Interviewer: An arginine stands beside two leucines on a helix of our target, a VapC family toxin from an Acidobacteriaceae bacterium, putting a charge next to a greasy patch.

The target reads: MRVPVVVPDASVLLEWVLPCHDEPNADNARLLRVAIQDEAVHALVPALWLYEVGKTIARRFPLHASSWLSALMKFGLEEASTTQAWLPKLLELTRRYEVSFYPAAYHALAFIHRDCL

The 92-residue minibinder starts as: SEALEQLRELFERLSEAFEREDPELAPRMRRTFRRIYDAVEENPDLFGEPLAPRSSDDDDDSRSTFSIYVPLDPDGEPVLVFANRPYPPRPN

Modelled complex:
Amino acid sequence: MRVPVVVPDASVLLEWVLPCHDEPNADNARLLRVAIQDEAVHALVPALWLYEVGKTIARRFPLHASSWLSALMKFGLEEASTTQAWLPKLLELTRRYEVSFYPAAYHALAFIHRDCL
Amino acid sequence: SEALEQLRELFERLSEAFEREDPELAPRMRRTFRRIYDAVEENPDLFGEPLAPRSSDDDDDSRSTFSIYVPLDPDGEPVLVFANRPYPPRPN
């Protein structure tokens, strides 16, 4: 069996650069990062991930933005190519679950990536 | 089913990596994965819905851990989305 694929949402990626804190979500995000670094799973993200995370970091943490974004870029996340199926699935998810465009972009990857079987 | 076998294998790989990194926290994640697996095994219609792991064993801390999404096709390879905030389940 090939290494399984996971899609970390921008909220998880952000936790990889935030200072440590005692929250279960921060600990879970760190464990997922280690699993990816250990190649137990493979991470896939939509190409827009950097713009979404960059917008959040630049707004909320302007003094750290350059160093934290550089650290994320050095992680070398594989970016999925935009395909004809991705946008329609993304838009369907925004209507079905009433979620915004960016979170839906990550979930849509899970749907269309299954076709790699 | 093949998708359930692949989901079980994915959860085992993640649990092993978590145990190596943080053996005190990893059992909580393994229990969360077991609950998700059991729910999907009992009701395969849950494939493709956003599933939020429940923090039923925390003291008074009720915050969710990860939203986990399992593809709709039970014969397909599962691909999980990890998010710090659960998506709401589809209304009944």

How should we take your answers?

Designer: Every structure and outcome here is computed by a structural model, so each is plausible but unconfirmed by measurement. Substitutions are always in the binder, and each mutant is compared with the parent sequence, the best design so far.

Interviewer: What does F18→Q do in the first helix?

Designer: The starting design has no reliable placement on the target, so F18 has no contacts to describe. The mutant is expected to be a weaker binder. It is also unplaced, leaving the cause unclear.

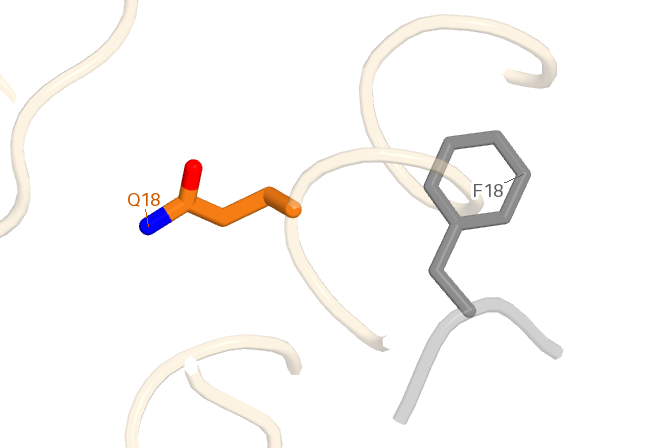
F18→Q, with the old side chain gray and the new one orange; target residues, blue in other close-ups, are too distant to draw. Here and below, any dashes link polar atoms that lie close in one sampled model; the discussion ignores those that don't recur across predictions.

Interviewer: And Y87→E, in a loop?

Designer: Y87 has no defined partners either. A weaker binder is predicted, again without a dependable pose to explain why.

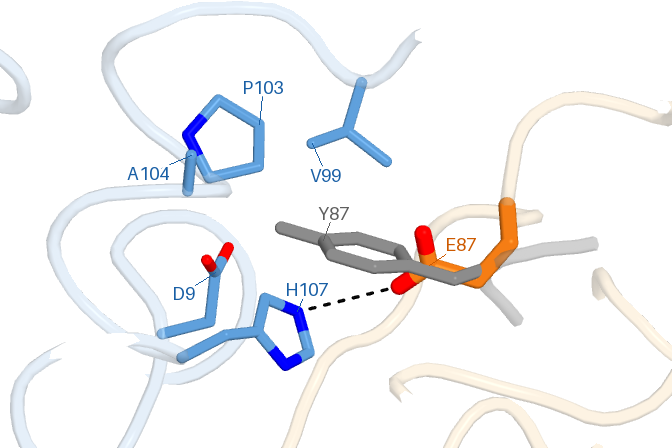
Y87→E with target D9, V99, P103, A104 and H107.

Interviewer: What about A17→G in the first helix, with E77→D in a loop?

Designer: Neither original residue has assignable contacts. The pair is expected to weaken binding, and the pose stays uncertain. Glycine may loosen the helix, but the two effects can't be separated.

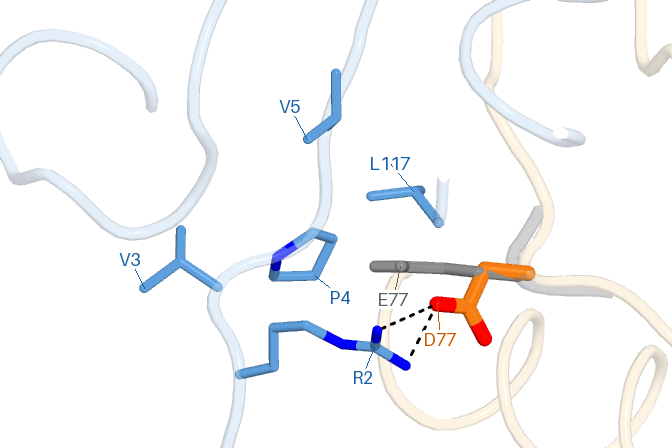
E77→D with target R2, V3, P4 and V5.

Interviewer: Take two loop substitutions, S64→G and Y87→W.

Designer: From the same unplaced start, this mutant is expected to be a stronger binder, and it becomes the parent sequence. It has a defined pose, with W87 lying against target L93, Y97, V99, P103, A104 and H107, while G64 grazes target P24 and N25. That largely nonpolar pocket plausibly suits a broad ring better than the earlier glutamate, though glycine's flexibility may contribute too.

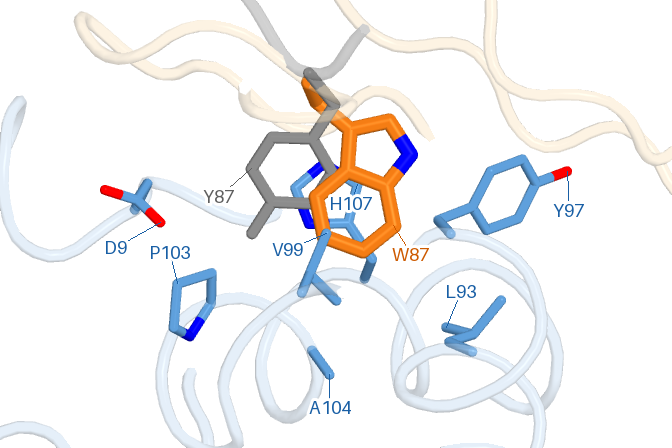
Y87→W with target L93, Y97, V99, P103 and H107.

Interviewer: How does F82→Q fare in the second strand?

Designer: F82 rests on target V6 and L32, and its backbone pairs with target V7 and D9. The prediction is a much weaker binder with no settled pose. Glutamine could make the same backbone hydrogen bonds, so the loss probably lies in the ring's hydrophobic packing.

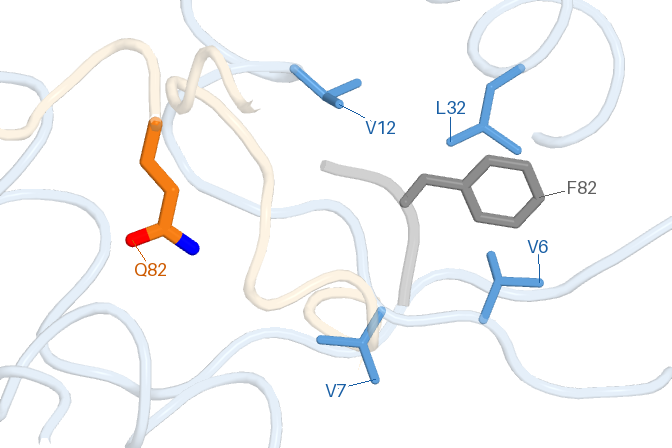
F82→Q with target V6, V7, V12 and L32.

Interviewer: And M29→Y, in the second helix?

Designer: M29 only brushes target N28. This mutant is expected to be a much stronger binder and is carried forward. Y29 hydrogen-bonds to target N28 and presses against it and L31. Binder N84 gains hydrogen bonds to target N25 and N28 but loses one to the S11 backbone, and binder L25 leaves target L31. Tyrosine seems to suit this mixed surface by offering both a ring and a polar tip.

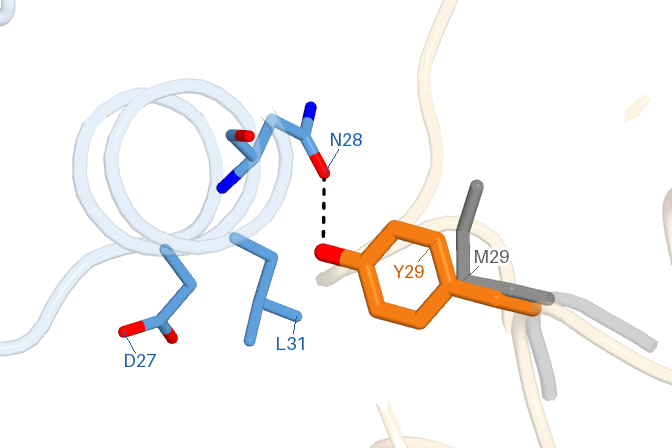
M29→Y with target D27, N28 and L31.

Interviewer: Suppose E21→K, E77→R and F82→H come together.

Designer: E21, in the first helix, forms a salt bridge with target R30 and touches L31 and V34. E77 pairs with target R2, and F82 covers target V6 and L32. Predicted binding is much weaker, and the placement becomes unreliable. Two charge reversals facing arginines and a more polar ring could each be responsible.

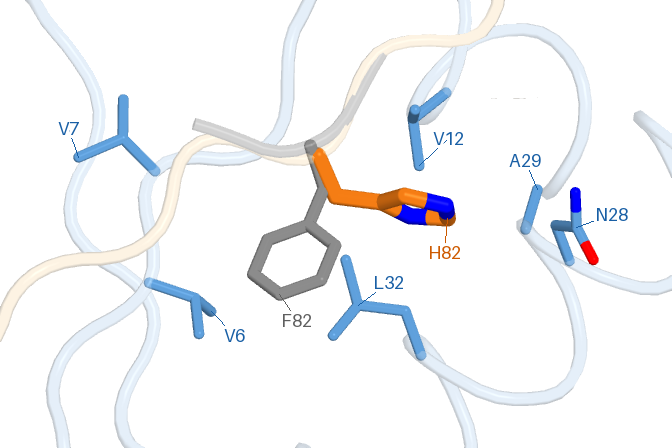
F82→H with target V6, V12, N28 and L32.

Interviewer: What of R13→W and F18→W, both in the first helix?

Designer: R13 lies against target P4 and A40 and hydrogen-bonds to the backbone of E39 and A40. F18 sits on target L31 and L32. A much weaker binder is expected, with no clear pose. Lost hydrogen bonds or crowding by either tryptophan might explain it.

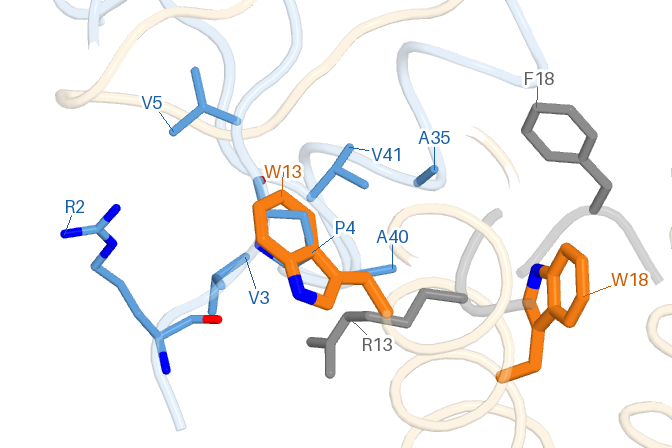
R13→W and F18→W with target P4, A35, A40 and V41.

Interviewer: And F18→V alone?

Designer: Replacing that ring on target L31 and L32 is predicted to give a much weaker binder. Valine reaches only L31. Binder F66 also loses target L32, and binder R13 and N84 lose hydrogen bonds to target E39 and N25, respectively. Being hydrophobic is apparently insufficient without phenylalanine's reach.

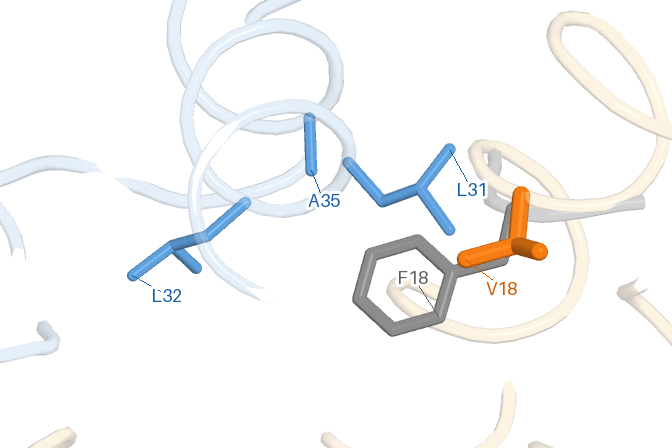
F18→V with target L31, L32 and A35.

Interviewer: What happens with D22→I, in the loop after that helix?

Designer: D22 makes a salt bridge with target R30. The mutant is expected to bind much more weakly and can't be placed with confidence. Isoleucine cannot balance the arginine's charge, and it may also suit the turn poorly.

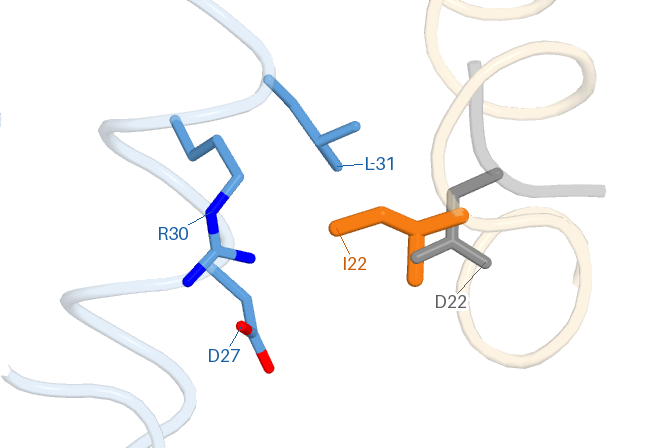
D22→I with target D27, R30 and L31.

Interviewer: How about L14→N, in the first helix?

Designer: L14 leans on target V41. The model predicts a much weaker binder, with an uncertain pose. Asparagine probably spoils a nonpolar contact, and it is also a poorer helix former.

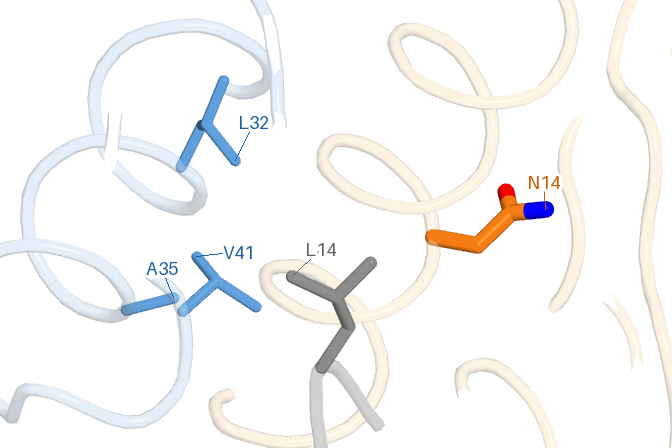
L14→N with target L32, A35 and V41.

Interviewer: Consider P50→L with E77→D, both in loops.

Designer: P50 nestles against target Y97 and F111, while E77 pairs with target R2. Expected binding is much weaker, and no pose is trustworthy. Losing proline's rigidity or shortening the acid could matter. E77→D has now appeared in two mutants predicted to be weaker, but never alone.

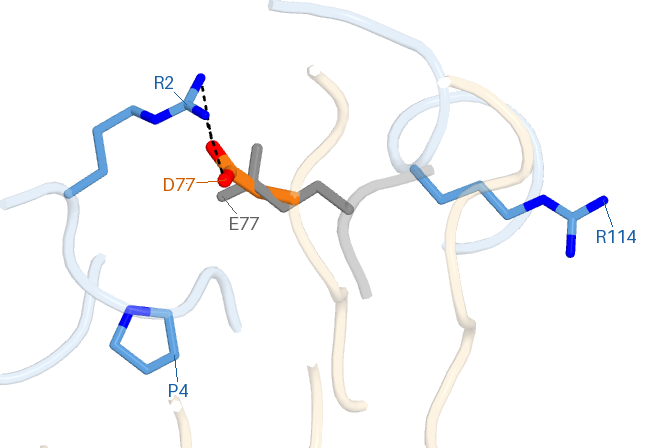
E77→D with target R2, P4 and R114.

Interviewer: And R13→Y with L80→F?

Designer: R13 holds the target backbone at E39 and A40, and L80, in the second strand, pairs backbone to backbone with target V7. This mutant is expected to be a much weaker binder, without a reliable placement. Tyrosine may fail to replace arginine's hydrogen bonds, or phenylalanine may crowd the strand.

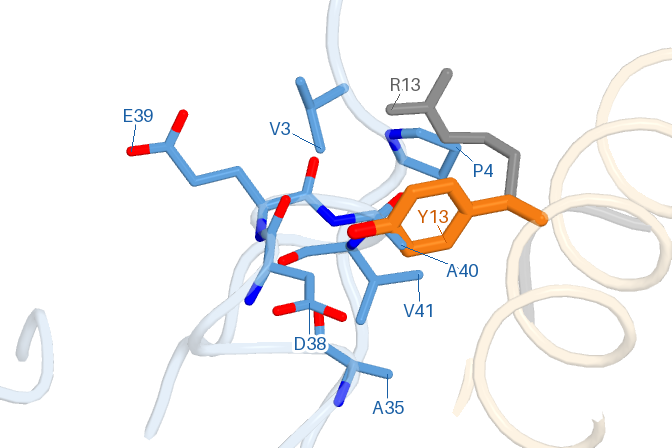
R13→Y with target P4, D38, E39 and A40.

Interviewer: What do G48→P, E77→K and F82→L do together?

Designer: G48, in the third helix, skims target F111. E77 meets target R2, and F82 lies on target V6 and L32. A much weaker binder is predicted, its pose unresolved. Proline in a helix, a reversed charge and a smaller hydrophobic side chain are all possible causes.

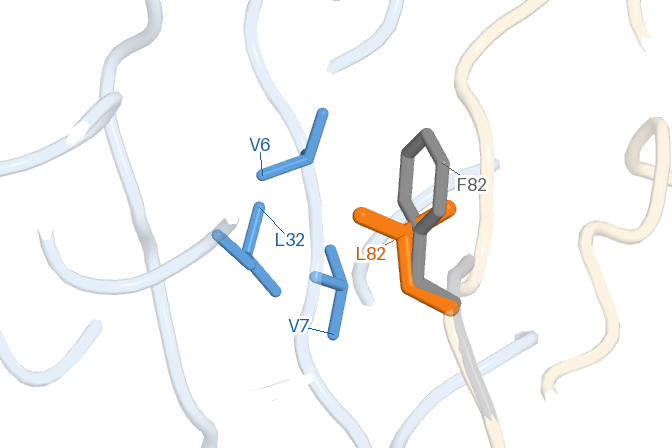
F82→L with target V6, V7 and L32.

Interviewer: What about D73→N, in a loop?

Designer: D73 has no lasting contact with the target. The mutant is expected to be a stronger binder and becomes the parent sequence. N73 touches target H113 and hydrogen-bonds to its backbone, perhaps because an amide can donate a hydrogen bond where aspartate cannot. Binder P74 gains contact with target I112 and R114, and binder D75 forms a salt bridge with that arginine, although binder V79 leaves target H113.

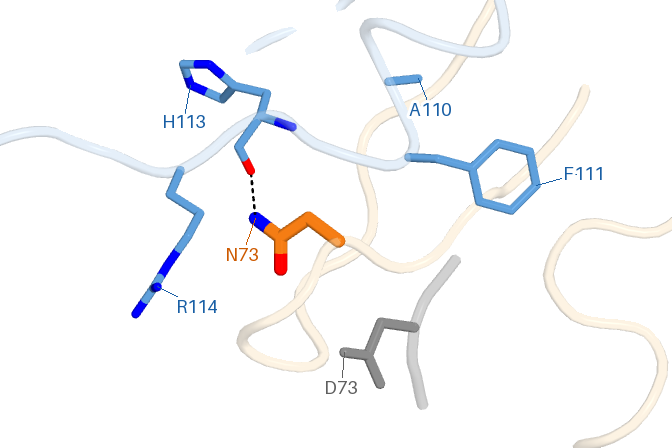
D73→N with target A110, F111, H113 and R114.

Interviewer: Then the loop substitutions T65→Q and N73→L?

Designer: T65 lightly touches target N28, and N73 has its bond to target H113. The pair is predicted to make a weaker binder. Q65 still only grazes target N28, while L73 trades the hydrogen bond for contact with target F111. Binder P74 loses its packing and binder R63 its salt bridge with target D27. These losses seem to outweigh gains elsewhere, including binder E77 pairing with target R2.

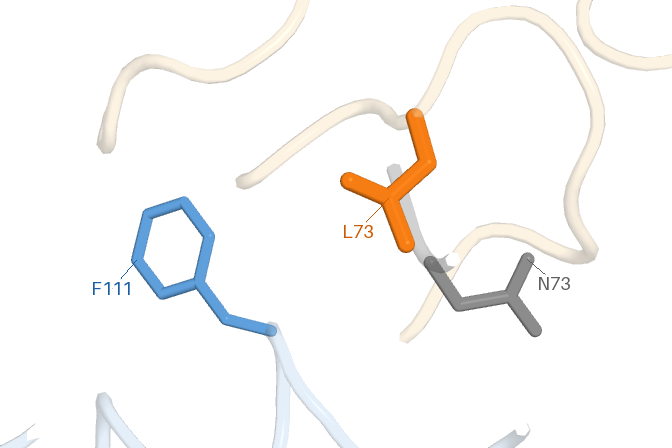
N73→L with target F111.

Interviewer: And F66→L, P74→A and P88→R, all in loops?

Designer: F66 contacts target V12, N28 and L32, P74 contacts target I112 and R114, and P88 rests on target Y97. A stronger binder is expected, so all three are kept. A74 makes backbone hydrogen bonds with target F111 and H113 and still touches R114. L66 retains only target N28, and R88 skims target Y97 through S100. Binder R63, T65 and D75 gain hydrogen bonds to target N28, N25 and D115, respectively. Alanine supplies the backbone NH that proline lacks, which may help, but no mutant isolates it.

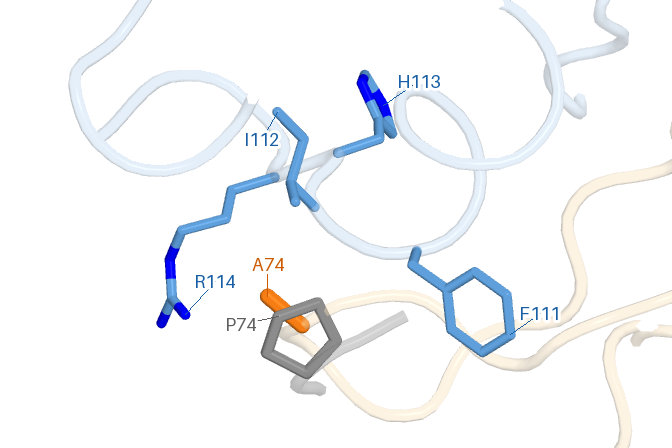
P74→A with target F111, I112, H113 and R114.

Interviewer: Which design comes out best overall?

Designer: That one, which is expected to be a much stronger binder than the start. It carries M29→Y, S64→G, F66→L, D73→N, P74→A, Y87→W and P88→R, and reads: SEALEQLRELFERLSEAFEREDPELAPRYRRTFRRIYDAVEENPDLFGEPLAPRSSDDDDDSRGTLSIYVPLNADGEPVLVFANRPWRPRPN

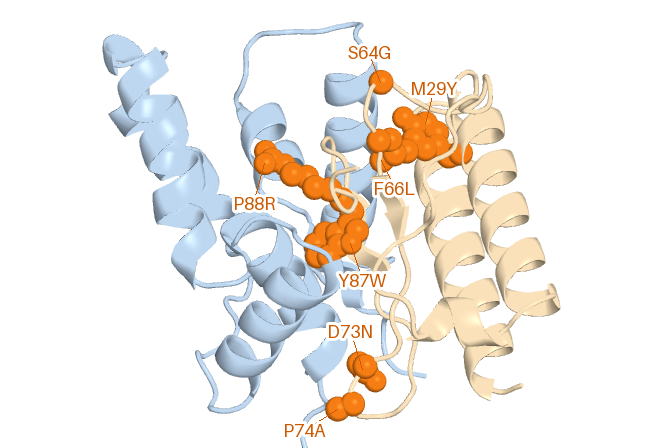
The final complex, with the target pale blue, the binder pale orange and side chains that differ from the start as orange spheres.

Interviewer: So what does this target want from a binder?

Designer: The predictions favor a strand, through binder L80 and F82, that pairs with the target backbone at V5, V7 and D9. Around target L31 and L32 they favor phenylalanine at binder positions 18 and 82, plus tyrosine at 29 to bond with target N28. Binder L14 covers target V41, and W87 fills the pocket by target Y97 and H107.

At the edges, they favor acids at binder positions 21 and 22 facing target R30, arginine at 13 reaching the target backbone, and hydrogen-bond donors at 73 and 74 near target H113. The support for positions 13, 21 and 74, and for tryptophan at 87, comes from combined substitutions and is less certain. The predictions argue against shrinking F18, putting polar side chains at 14, 18 or 82, placing an acid at 87, or removing the negative charge beside target R30.